# Shaping an antibody interface against the USP19 CS domain

The target is the CS domain of human ubiquitin carboxyl-terminal hydrolase 19 (USP19).

Target sequence: LAFVKNDSYEKGPDSVVVHVYVKEICRDTSRVLFREQDFTLIFQTRDGNFLRLHPGCGPHTTFRWQVKLRNLIEPEQCTFCFTASRIDICLRKRQSQRWGGLE

Starting antibody Fv: VH: EVQLVESGGGLVQPGGSLRLSCAASGFTFSRYAMNWVRQAPGKGLEWVGEIKSKAKSYTTHYAESVKGRFTISRDDSKNSLYLQMNSLKTEDTAVYYCARALGVYFRRKGYMYGLDPWGQGTTVTVSS VL: DIVMTQTPLSLSVTPGQPASISCKSSQSLQIFPGVSLLNWVLQKPGQSPQRLIYEASIRASGVPDRFSGSGSGTDFTLKISRVEAEDVGVYYCMQTLKPPTFGQGTKLEIK

In silico complex, binder last:
Amino acid sequence: LAFVKNDSYEKGPDSVVVHVYVKEICRDTSRVLFREQDFTLIFQTRDGNFLRLHPGCGPHTTFRWQVKLRNLIEPEQCTFCFTASRIDICLRKRQSQRWGGLE
Amino acid sequence: EVQLVESGGGLVQPGGSLRLSCAASGFTFSRYAMNWVRQAPGKGLEWVGEIKSKAKSYTTHYAESVKGRFTISRDDSKNSLYLQMNSLKTEDTAVYYCARALGVYFRRKGYMYGLDPWGQGTTVTVSS
Amino acid sequence: DIVMTQTPLSLSVTPGQPASISCKSSQSLQIFPGVSLLNWVLQKPGQSPQRLIYEASIRASGVPDRFSGSGSGTDFTLKISRVEAEDVGVYYCMQTLKPPTFGQGTKLEIK
């Protein structure tokens, strides 16, 4: 599994936003998979700085980052978006409660 | 703890009927598709059928070997899964397991990625 | 139906030695690059089946890291780096892309 620079915050009572700082994401081959209490980011990137941190890896390497969540989510209501400099993930909480942390 | 406990197994004659139950606890039963899998003595695992959640309209699917003879149902208010077995044959002799389907979602589509947990099983013997 | 073929059907392994089990499917199990709906399930003697590996390579919670899964598409492998006595049992591969089907099982024994 890949290590990626990330942060997160709670957006109101119903959502958690996760930012993943990986540049040059290959949109055709990158996706976020949502489950009841985790998500997996699967991605390829052309970012040379990122690839240098992973010896033996290149632009066709598939990286995985899986996060076990503190609480349950609604997978069908979760979304993700790729931007030029990062990946934004929005998790819809199953119960409207403060998590106090992502994991 | 997430648990599944089967019951209702026993000895029955060919042509007879039997109803198995699976009691679920430790998770929100109504949100998950459920499966029956069986194992004949000394043999491998064979999928029997599934029933989807309420969100998928309780749709059922069956292995060809049991289609028309077996009916899967569920009662979400009782956290219970059922297998009605009719017109039983000697080849239906097996340990019957219930198992919870695990779902993964992307691109607005859900997939099953595994079965977890499995129950302890209940034994059905069909013989004269 | 997707046919799952396991080899070997039986293994006898000296404790501490590696083991490898192959599983081949009659159709690709890939739903997305890097995601194949292939499971490994272990049934220990006298017990019900338990999940070992999902999505070809992801260990279920509580599964020791000596277990690893690999492969994609139609060809998959389960490896145990150093077999221990508690690993005895029957290993099944299972696909979940379509209505589930299982391999024939591989019985692992200690010699």
């Amino acid at each position: 599994l890949a290590f990626v620079k990330n942060d997160s915050y709670e957006k109101g009572p119903d959502s958690v936003v996760v930012h993943v700082y990986v540049k040059e994401i290959c949109r055709d081959t990158s996706r976020v998979l949502f489950r009841e209490q985790d998500f997996t980011l699967i991605f390829q990137t052309r970012d040379g700085n990122f690839l240098r941190l992973h010896p033996g890896c290149g632009p066709h390497t598939t990286f995985r980052w899986q996060v076990k969540l503190r609480n349950l989510i609604e997978p069908e209501q979760c979304t993700f978006c790729f931007t030029a400099s990062r990946i934004d993930i929005c998790l819809r909480k199953r119960q409207s409660q403060r998590w106090g942390g992502l994991e | 703890e997430v648990q599944l406990v089967e019951s209702g197994g026993g000895l029955v004659q060919p042509g007879g009927s039997l109803r198995l139950s699976c009691a679920a606890s430790g998770f929100t039963f109504s949100r998950y598709a459920m499966n029956w899998v069986r194992q004949a003595p000394g043999k491998g695992l064979e999928w029997v059928g599934e029933i989807k959640s309420k969100a998928k309209s309780y749709t059922t699917h069956y292995a060809e070997s049991v289609k028309g003879r077996f009916t899967i149902s569920r009662d979400d208010s009782k956290n219970s899964l059922y297998l009605q077995m009719n017109s039983l044959k000697t080849e239906d002799t097996a340990v019957y397991y219930c198992a919870r389907a695990l779902g993964v979602y992307f691109r607005r589509k859900g997939y099953m990625y595994g079965l977890d947990p499995w129950g302890q099983g209940t034994t059905v013997t069909v013989s004269s | 139906d997707i046919v799952m073929t396991q080899t070997p059907l039986s293994l006898s392994v000296t404790p501490g030695q590696p083991a490898s089990i192959s599983c081949k499917s009659s159709q690709s199990l890939q739903i997305f690059p890097g995601v194949s709906l292939l499971n490994w399930v272990l049934q220990k003697p006298g017990q019900s089946p338990q999940r070992l590996i999902y999505e070809a390579s992801i260990r279920a919670s509580g599964v020791p890291d000596r277990f690893s899964g690999s492969g994609s598409g139609t060809d998959f492998t389960l490896k145990i780096s150093r077999v221990e006595a508690e690993d005895v049992g029957v290993y099944y591969c299972m696909q979940t892309l379509k209505p589930p089907t299982f391999g024939q099982g591989t019985k692992l024994e200690i010699k």

All complexes here are modeled, and the binding outcomes drawn from them are predictions, not measurements.

## The heavy-chain loops and their charges

The first mutant combines H:R31S in CDR-H1 with H:R107N and H:Y113E in CDR-H3 (H: and L: mark the antibody's heavy and light chains, and every chain is numbered sequentially). H:Arg31 forms a salt bridge with target Glu74 but lies against the like-charged Arg94, while H:Arg107 meets target Arg31 and H:Tyr113 rests on target Arg35. What the replacements produce is essentially unaltered predicted binding, so the starting design remains the parent, meaning the best design so far. H:Ser31 hydrogen-bonds to target Arg94 and H:Glu113 pairs with target Arg35, gains that the lost Glu74 bridge may cancel.

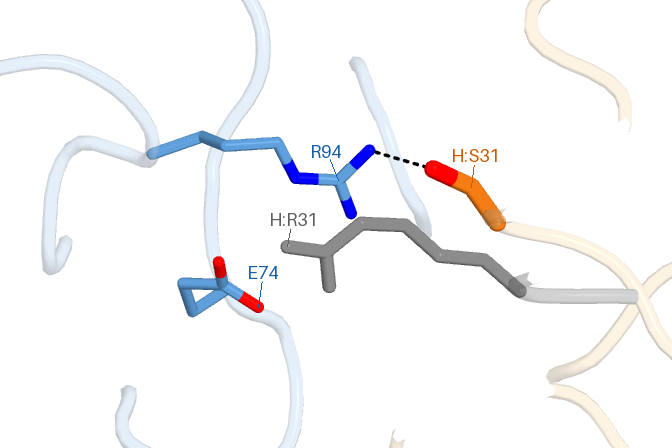
H:R31S beside target Glu74 and Arg94, with the old side chain in gray, the new one in orange and target residues in blue. These views use one predicted model apiece and draw its polar contacts as dashes; the text goes by what most predictions agree on, which may be fewer bonds.

The next mutant pairs H:R107N, again opposite target Arg31, with H:R108G, where the arginine has no lasting contact. Predicted binding strength seems level with the parent's, and neither replacement is kept. H:Asn107 trades a like-charge encounter for a hydrogen bond to target Arg31, which suggests that the repulsion costs little.

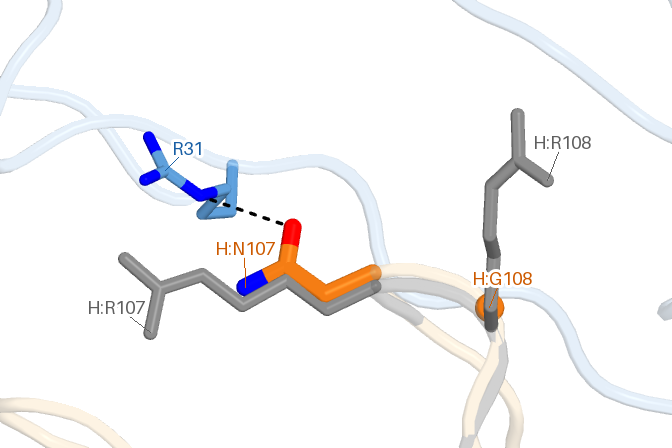
H:R107N and H:R108G, with target Arg31.

H:R107Y offers target Arg31 an aromatic ring, while H:K56D reverses a CDR-H2 charge that grazes target Glu76. Predicted affinity is probably compromised, and the parent stays. Neither new side chain holds on to the target. The aspartate may be unwelcome near Glu76, though the tyrosine could also be responsible.

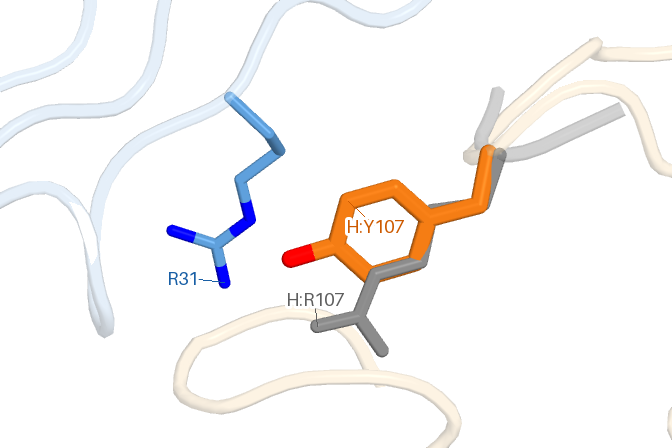
H:R107Y, with target Arg31.

## CDR-L1 and the tip of CDR-H3

H:R31E reverses the charge paired with target Glu74, and L:F32D removes a CDR-L1 ring lying across target Thr29, Ser30 and Arg31. With these replacements, the complex is predicted to form far less readily, and both are dropped. No reliable binding arrangement emerges. Repulsion from Glu74 and loss of the ring's broad surface are both plausible causes.

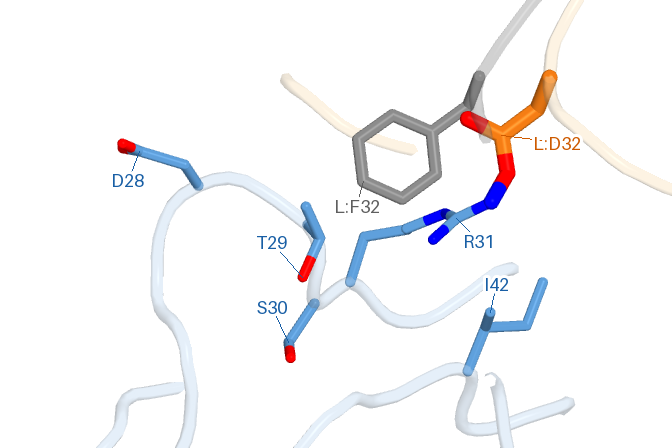
L:F32D, with target Asp28, Thr29, Ser30, Arg31 and Ile42.

H:G103E adds a side chain where glycine skims target Phe34 and Arg35. It comes with H:K109R and, in CDR-L3, L:L97Y, both at positions without steady contact. The set seems not to matter for predicted binding and is not kept. H:Arg31 gains a salt bridge to target Glu36 and L:Phe32 shifts toward target Leu33, but the new side chains stay peripheral, perhaps explaining the tie.

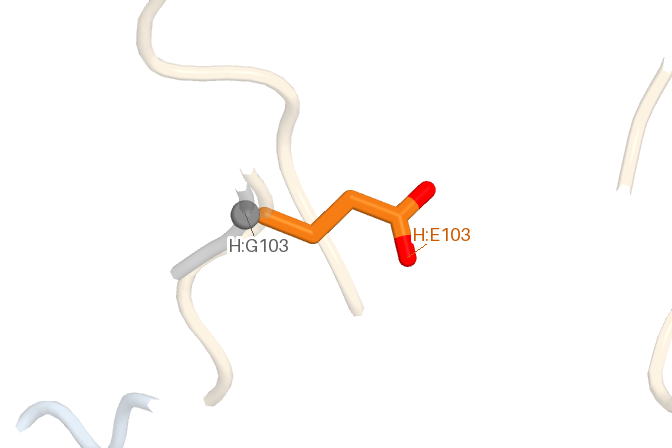
H:G103E, with no target residue near enough to be drawn.

H:F106Y alters a ring resting on target Arg31 and Leu33, H:R107G removes the neighboring arginine, and L:G34D replaces a glycine whose backbone hydrogen-bonds to target Arg64. The computed result is about the same binding, so the parent stands. H:Tyr106 hydrogen-bonds to target Arg31, and L:Asp34 to target Thr62 while keeping the backbone bond. Such surface bonds may do little more than replace bonds to water.

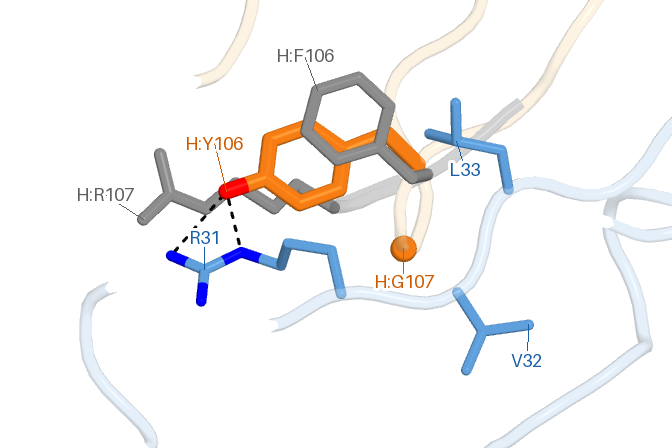
H:F106Y and H:R107G, with target Arg31, Val32 and Leu33.

H:Y113W enlarges the ring on target Arg35, while L:F32N puts a small amide in place of the ring spanning target Thr29 to Arg31. Modeled binding strength falls far below the parent's, and the mutant is discarded. It cannot be placed on the target with confidence. Losing L:Phe32 is again a suspect, although the bulky tryptophan may contribute.

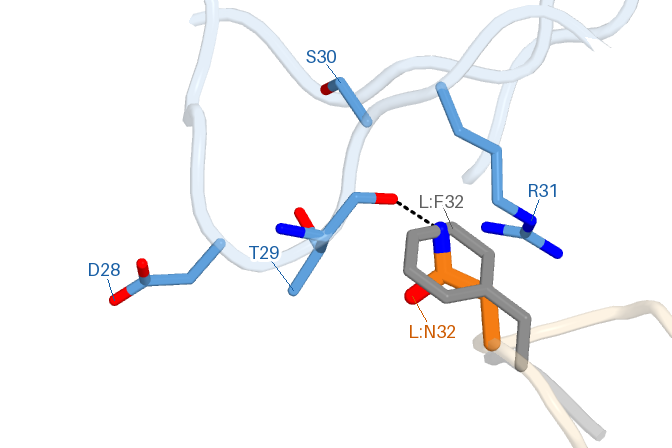
L:F32N, with target Asp28, Thr29, Ser30 and Arg31.

L:F32N now accompanies H:Y105Q. H:Tyr105 makes a backbone-to-backbone hydrogen bond with target Phe34, a strand residue, and leans on the helical Pro75 and Glu76. Predicted affinity is severely compromised, so the parent is retained. There is no dependable model to inspect, but amides probably cannot supply the packing surface of aromatic rings.

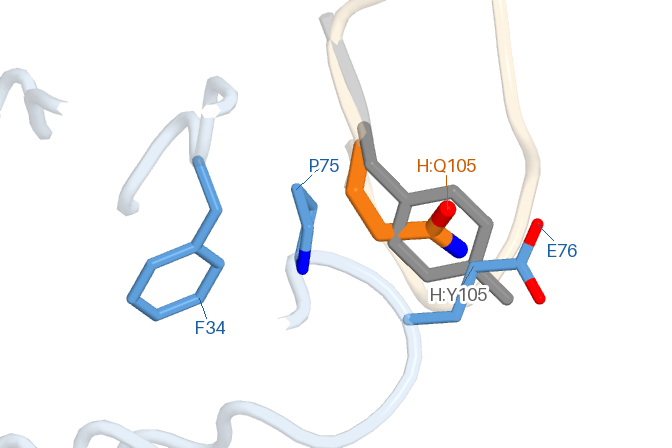
H:Y105Q, with target Phe34, Pro75 and Glu76.

H:Y105K replaces the same tyrosine, and H:R31Q neutralizes the partner of target Glu74. The complex is expected to form far less readily, and neither replacement survives. The binding geometry is again uncertain, even with L:Phe32 intact. A positive charge near target Glu76 apparently cannot make up for losing the ring and the arginine together.

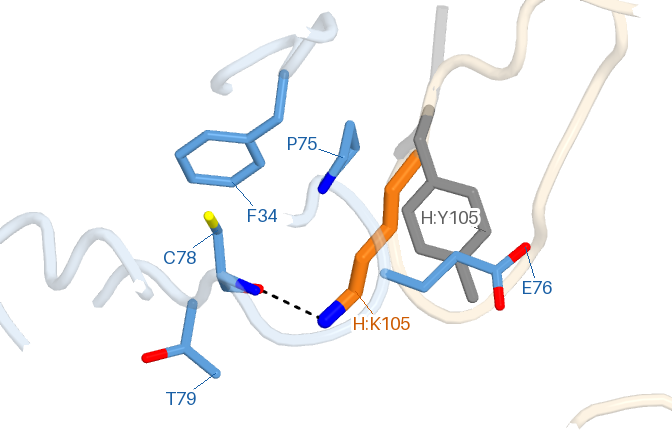
H:Y105K, with target Phe34, Pro75, Glu76, Cys78 and Thr79.

## Around target Arg35 and Arg64

H:Y113E exchanges the ring on target Arg35 for an acid, this time alongside L:S57Y, at a CDR-L2 serine with no stable contact. The pair seems to help predicted binding, and this mutant becomes the parent. H:Glu113 still lies against Arg35 and adds a salt bridge, while L:Tyr57 brushes target Arg64. Elsewhere, H:Arg31 pairs with target Glu36, L:Pro33 meets target Thr29 and L:Ile58 meets target Arg64. Charge matching is a likely contributor, although the same glutamate brings no net gain in the first mutant, which lacks both H:Arg31 and L:Tyr57.

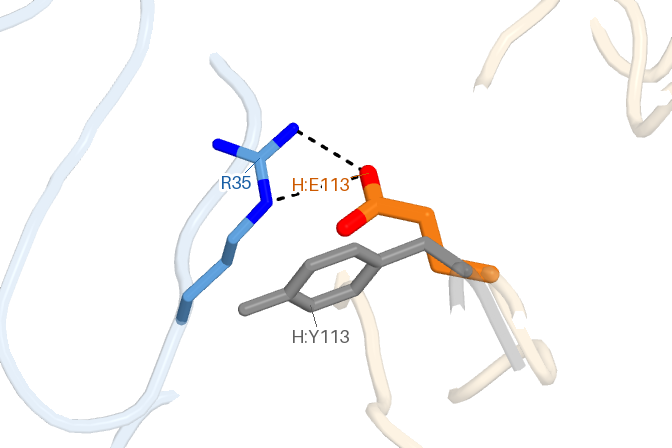
H:Y113E, with target Arg35.

H:E113R reverses the charge paired with target Arg35, and L:Y54H changes a framework tyrosine that now only skims target Arg35 and Gln66. What they produce is weaker predicted binding, so both are rejected. H:Arg113 sets one positive charge against another, a likely penalty, and L:His54 has no steady hold on the target.

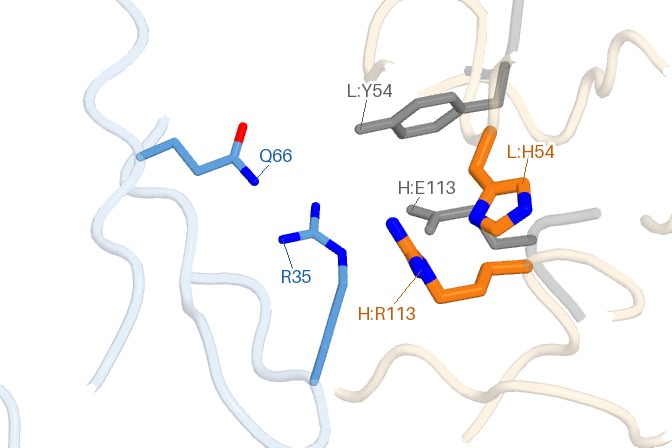
H:E113R and L:Y54H, with target Arg35 and Gln66.

H:A33S in CDR-H1 and H:L102S in CDR-H3 replace nonpolar residues that have no consistent target contact. Computed binding strength is far lower than for the parent, which stays. No trustworthy complex results, and direct contacts do not explain the loss. One or both residues may support the shape of the binding loops.

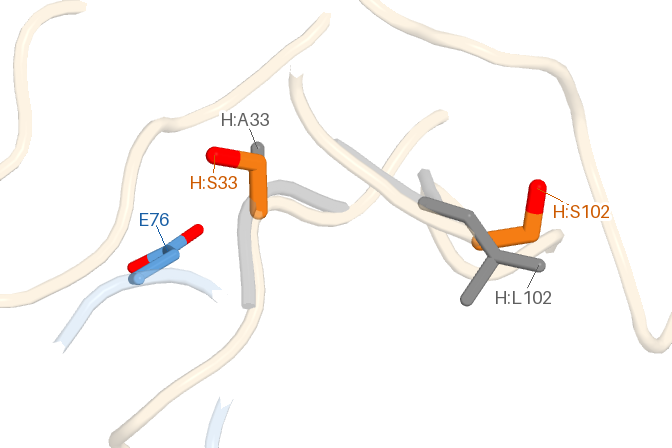
H:A33S and H:L102S, with target Glu76 and the parent overlaid on the mutant's pose.

L:Y57S restores serine where tyrosine lightly touches target Arg64, while H:K52R in CDR-H2 and H:K109R exchange lysines that do not engage the target. Predicted affinity is slightly compromised, and the parent is kept. L:Ser57 still grazes Arg64, the arginines find no partner, and L:Pro33 leaves target Thr29. A small benefit from tyrosine is possible but not isolated.

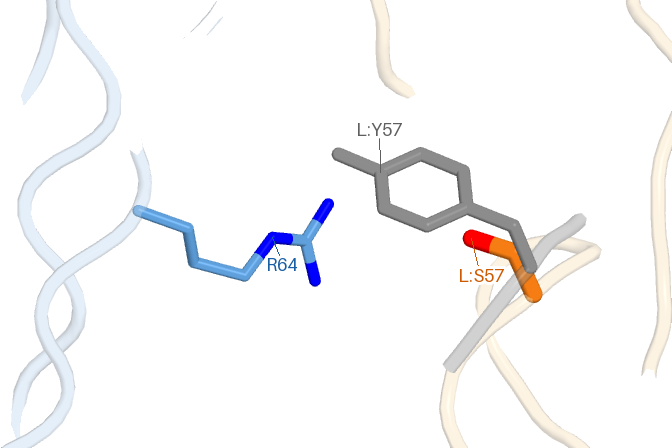
L:Y57S, with target Arg64.

H:E113Y puts tyrosine back in place of the acid paired with target Arg35, and L:P33I replaces the CDR-L1 proline on target Thr29. The complex is predicted to form slightly less readily, so the mutant is set aside. L:Ile33 keeps the Thr29 contact, but the salt bridges from H:Glu113 to target Arg35 and from H:Arg31 to target Glu36 disappear, plausibly outweighing contacts gained by the light chain.

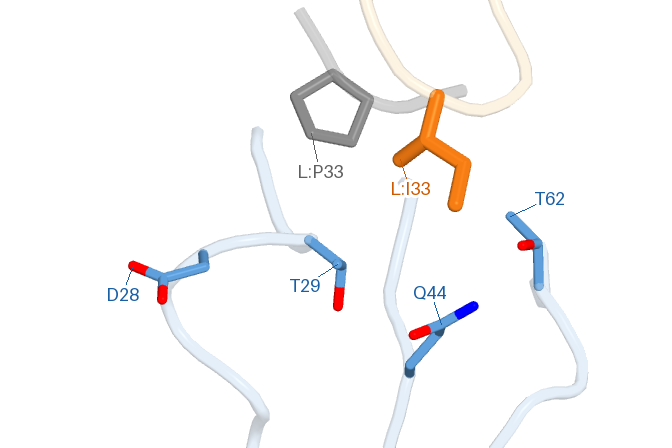
L:P33I, with target Asp28, Thr29, Gln44 and Thr62.

## The target's Arg31 strand and its flanking loops

H:F106W enlarges the ring on target Leu33, and L:I58H replaces the CDR-L2 isoleucine lying against target Arg64. The pair seems to hurt modeled binding and is dropped. H:Trp106 reaches target Arg31, Leu33 and Phe80, whereas L:His58 only skirts target Arg64 and Gln66. Either the larger ring fits less comfortably than its contacts imply, or losing the isoleucine may cost more than the ring gains.

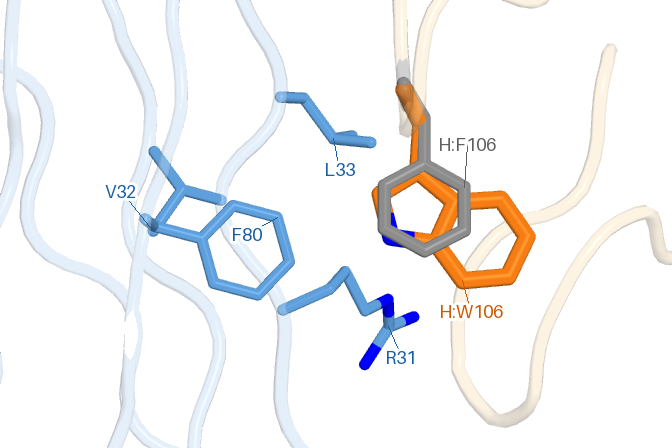
H:F106W, with target Arg31, Val32, Leu33 and Phe80.

H:Y32H changes the CDR-H1 ring resting on target Glu36, and L:Y54N shortens the framework residue near target Arg35 and Gln66. The result is weaker predicted binding, leaving the parent in place. H:His32 hydrogen-bonds to Glu36, but L:Asn54 makes no lasting contact, and the salt bridges from H:Arg31 to target Glu36 and H:Lys56 to target Glu76 are lost. The new bonds probably do not repay these losses.

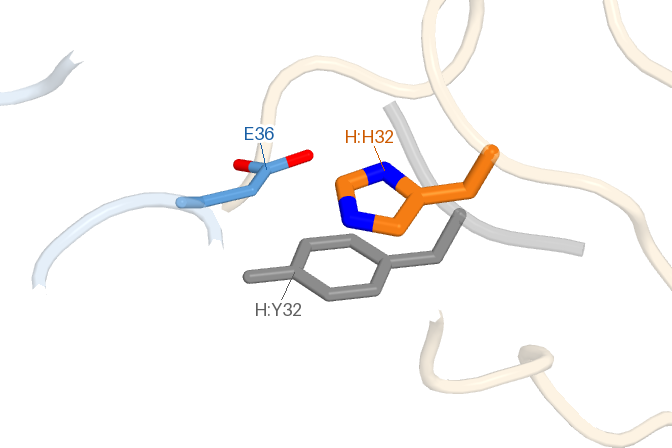
H:Y32H, with target Glu36.

H:F106M replaces the ring on target Leu33 with a flexible nonpolar chain, together with L:P33I at the proline touching target Thr29. Predicted binding strength is far higher than the parent's, and this mutant takes over. H:Met106 lies along target Arg31 and Leu33, and L:Ile33 stays on Thr29. L:Tyr57 and the L:Gly34 backbone gain hydrogen bonds to target Arg64 as L:Ile58 lets go. Methionine may adapt to the strand better than a rigid ring. L:P33I also occurs in a slightly weaker mutant, which points toward methionine or the combination, but neither replacement is tested alone.

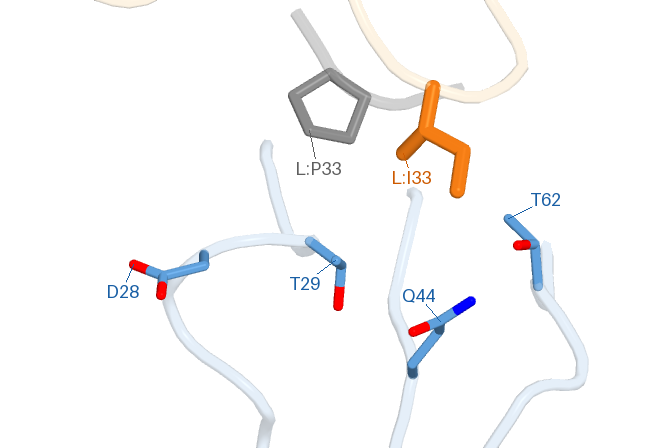
L:P33I, with target Asp28, Thr29, Gln44 and Thr62.

H:G103R, H:R107N and H:K109R all fall in CDR-H3. The glycine grazes target Arg35, the arginine presses on target Phe80 and the like-charged Arg31, and the lysine has no regular partner. Predicted affinity is slightly improved, and all three are carried forward. H:Arg103 and H:Asn107 make only glancing contacts, H:Arg109 makes no steady one, and L:Tyr57 loses its hold on target Arg64. Relief of repulsion may help, but earlier mutants carrying H:R107N are neutral, so the contacts leave the gain unexplained.

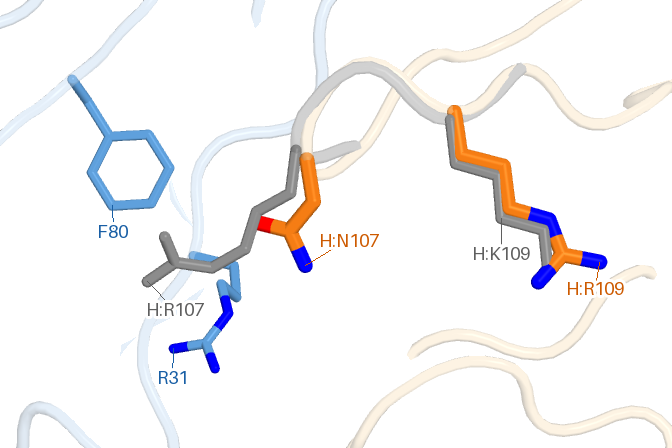
H:R107N and H:K109R, with target Arg31 and Phe80.

## The whole interface

This mutant is the best design overall and is predicted to bind far better than the starting Fv. It carries H:G103R, H:F106M, H:R107N, H:K109R, H:Y113E, L:P33I and L:S57Y.

Final sequence: VH: EVQLVESGGGLVQPGGSLRLSCAASGFTFSRYAMNWVRQAPGKGLEWVGEIKSKAKSYTTHYAESVKGRFTISRDDSKNSLYLQMNSLKTEDTAVYYCARALRVYMNRRGYMEGLDPWGQGTTVTVSS VL: DIVMTQTPLSLSVTPGQPASISCKSSQSLQIFIGVSLLNWVLQKPGQSPQRLIYEAYIRASGVPDRFSGSGSGTDFTLKISRVEAEDVGVYYCMQTLKPPTFGQGTKLEIK

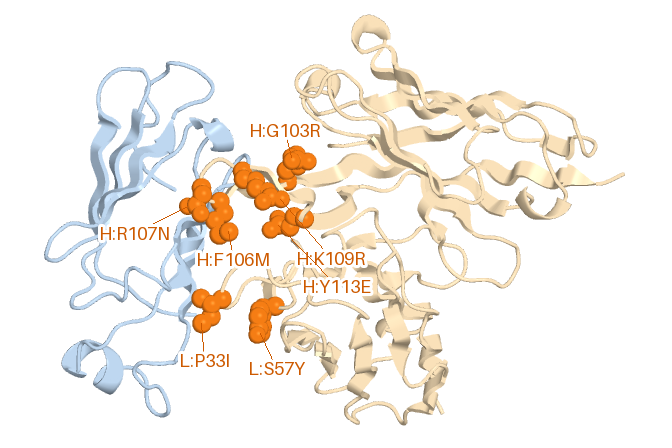
The final complex, with the target in pale blue, the binder in pale orange and side chains that differ from the start as orange spheres.

The predictions favor nonpolar cover for the target's Arg31 to Phe34 strand, supplied by H:Val104, L:Val35 and a flexible H:Met106, the last in combination with L:Ile33 on target Thr29. They also favor an aromatic ring on each flank: L:Phe32 over target Thr29 to Arg31, and H:Tyr105 against target Pro75 and Glu76, with its backbone bonded to Phe34.

Around this center, the models prefer complementary charges. H:Glu113 and L:Glu55 meet target Arg35, with L:Glu55 also reaching Arg64, while H:Arg31 and H:Lys56 meet target Glu36, Glu74 and Glu76. Heavy-chain positions 103, 107 and 109 appear more tolerant, and extra hydrogen bonds or bulk do not by themselves ensure a predicted gain.

Because the replacements come in groups, individual blame is uncertain. Still, the predictions argue against polar substitutes for L:Phe32 or H:Tyr105, a positive charge at heavy-chain position 113, smaller residues in place of L:Tyr54, and the joint change of H:Ala33 and H:Leu102 to serine, even though neither steadily touches the target.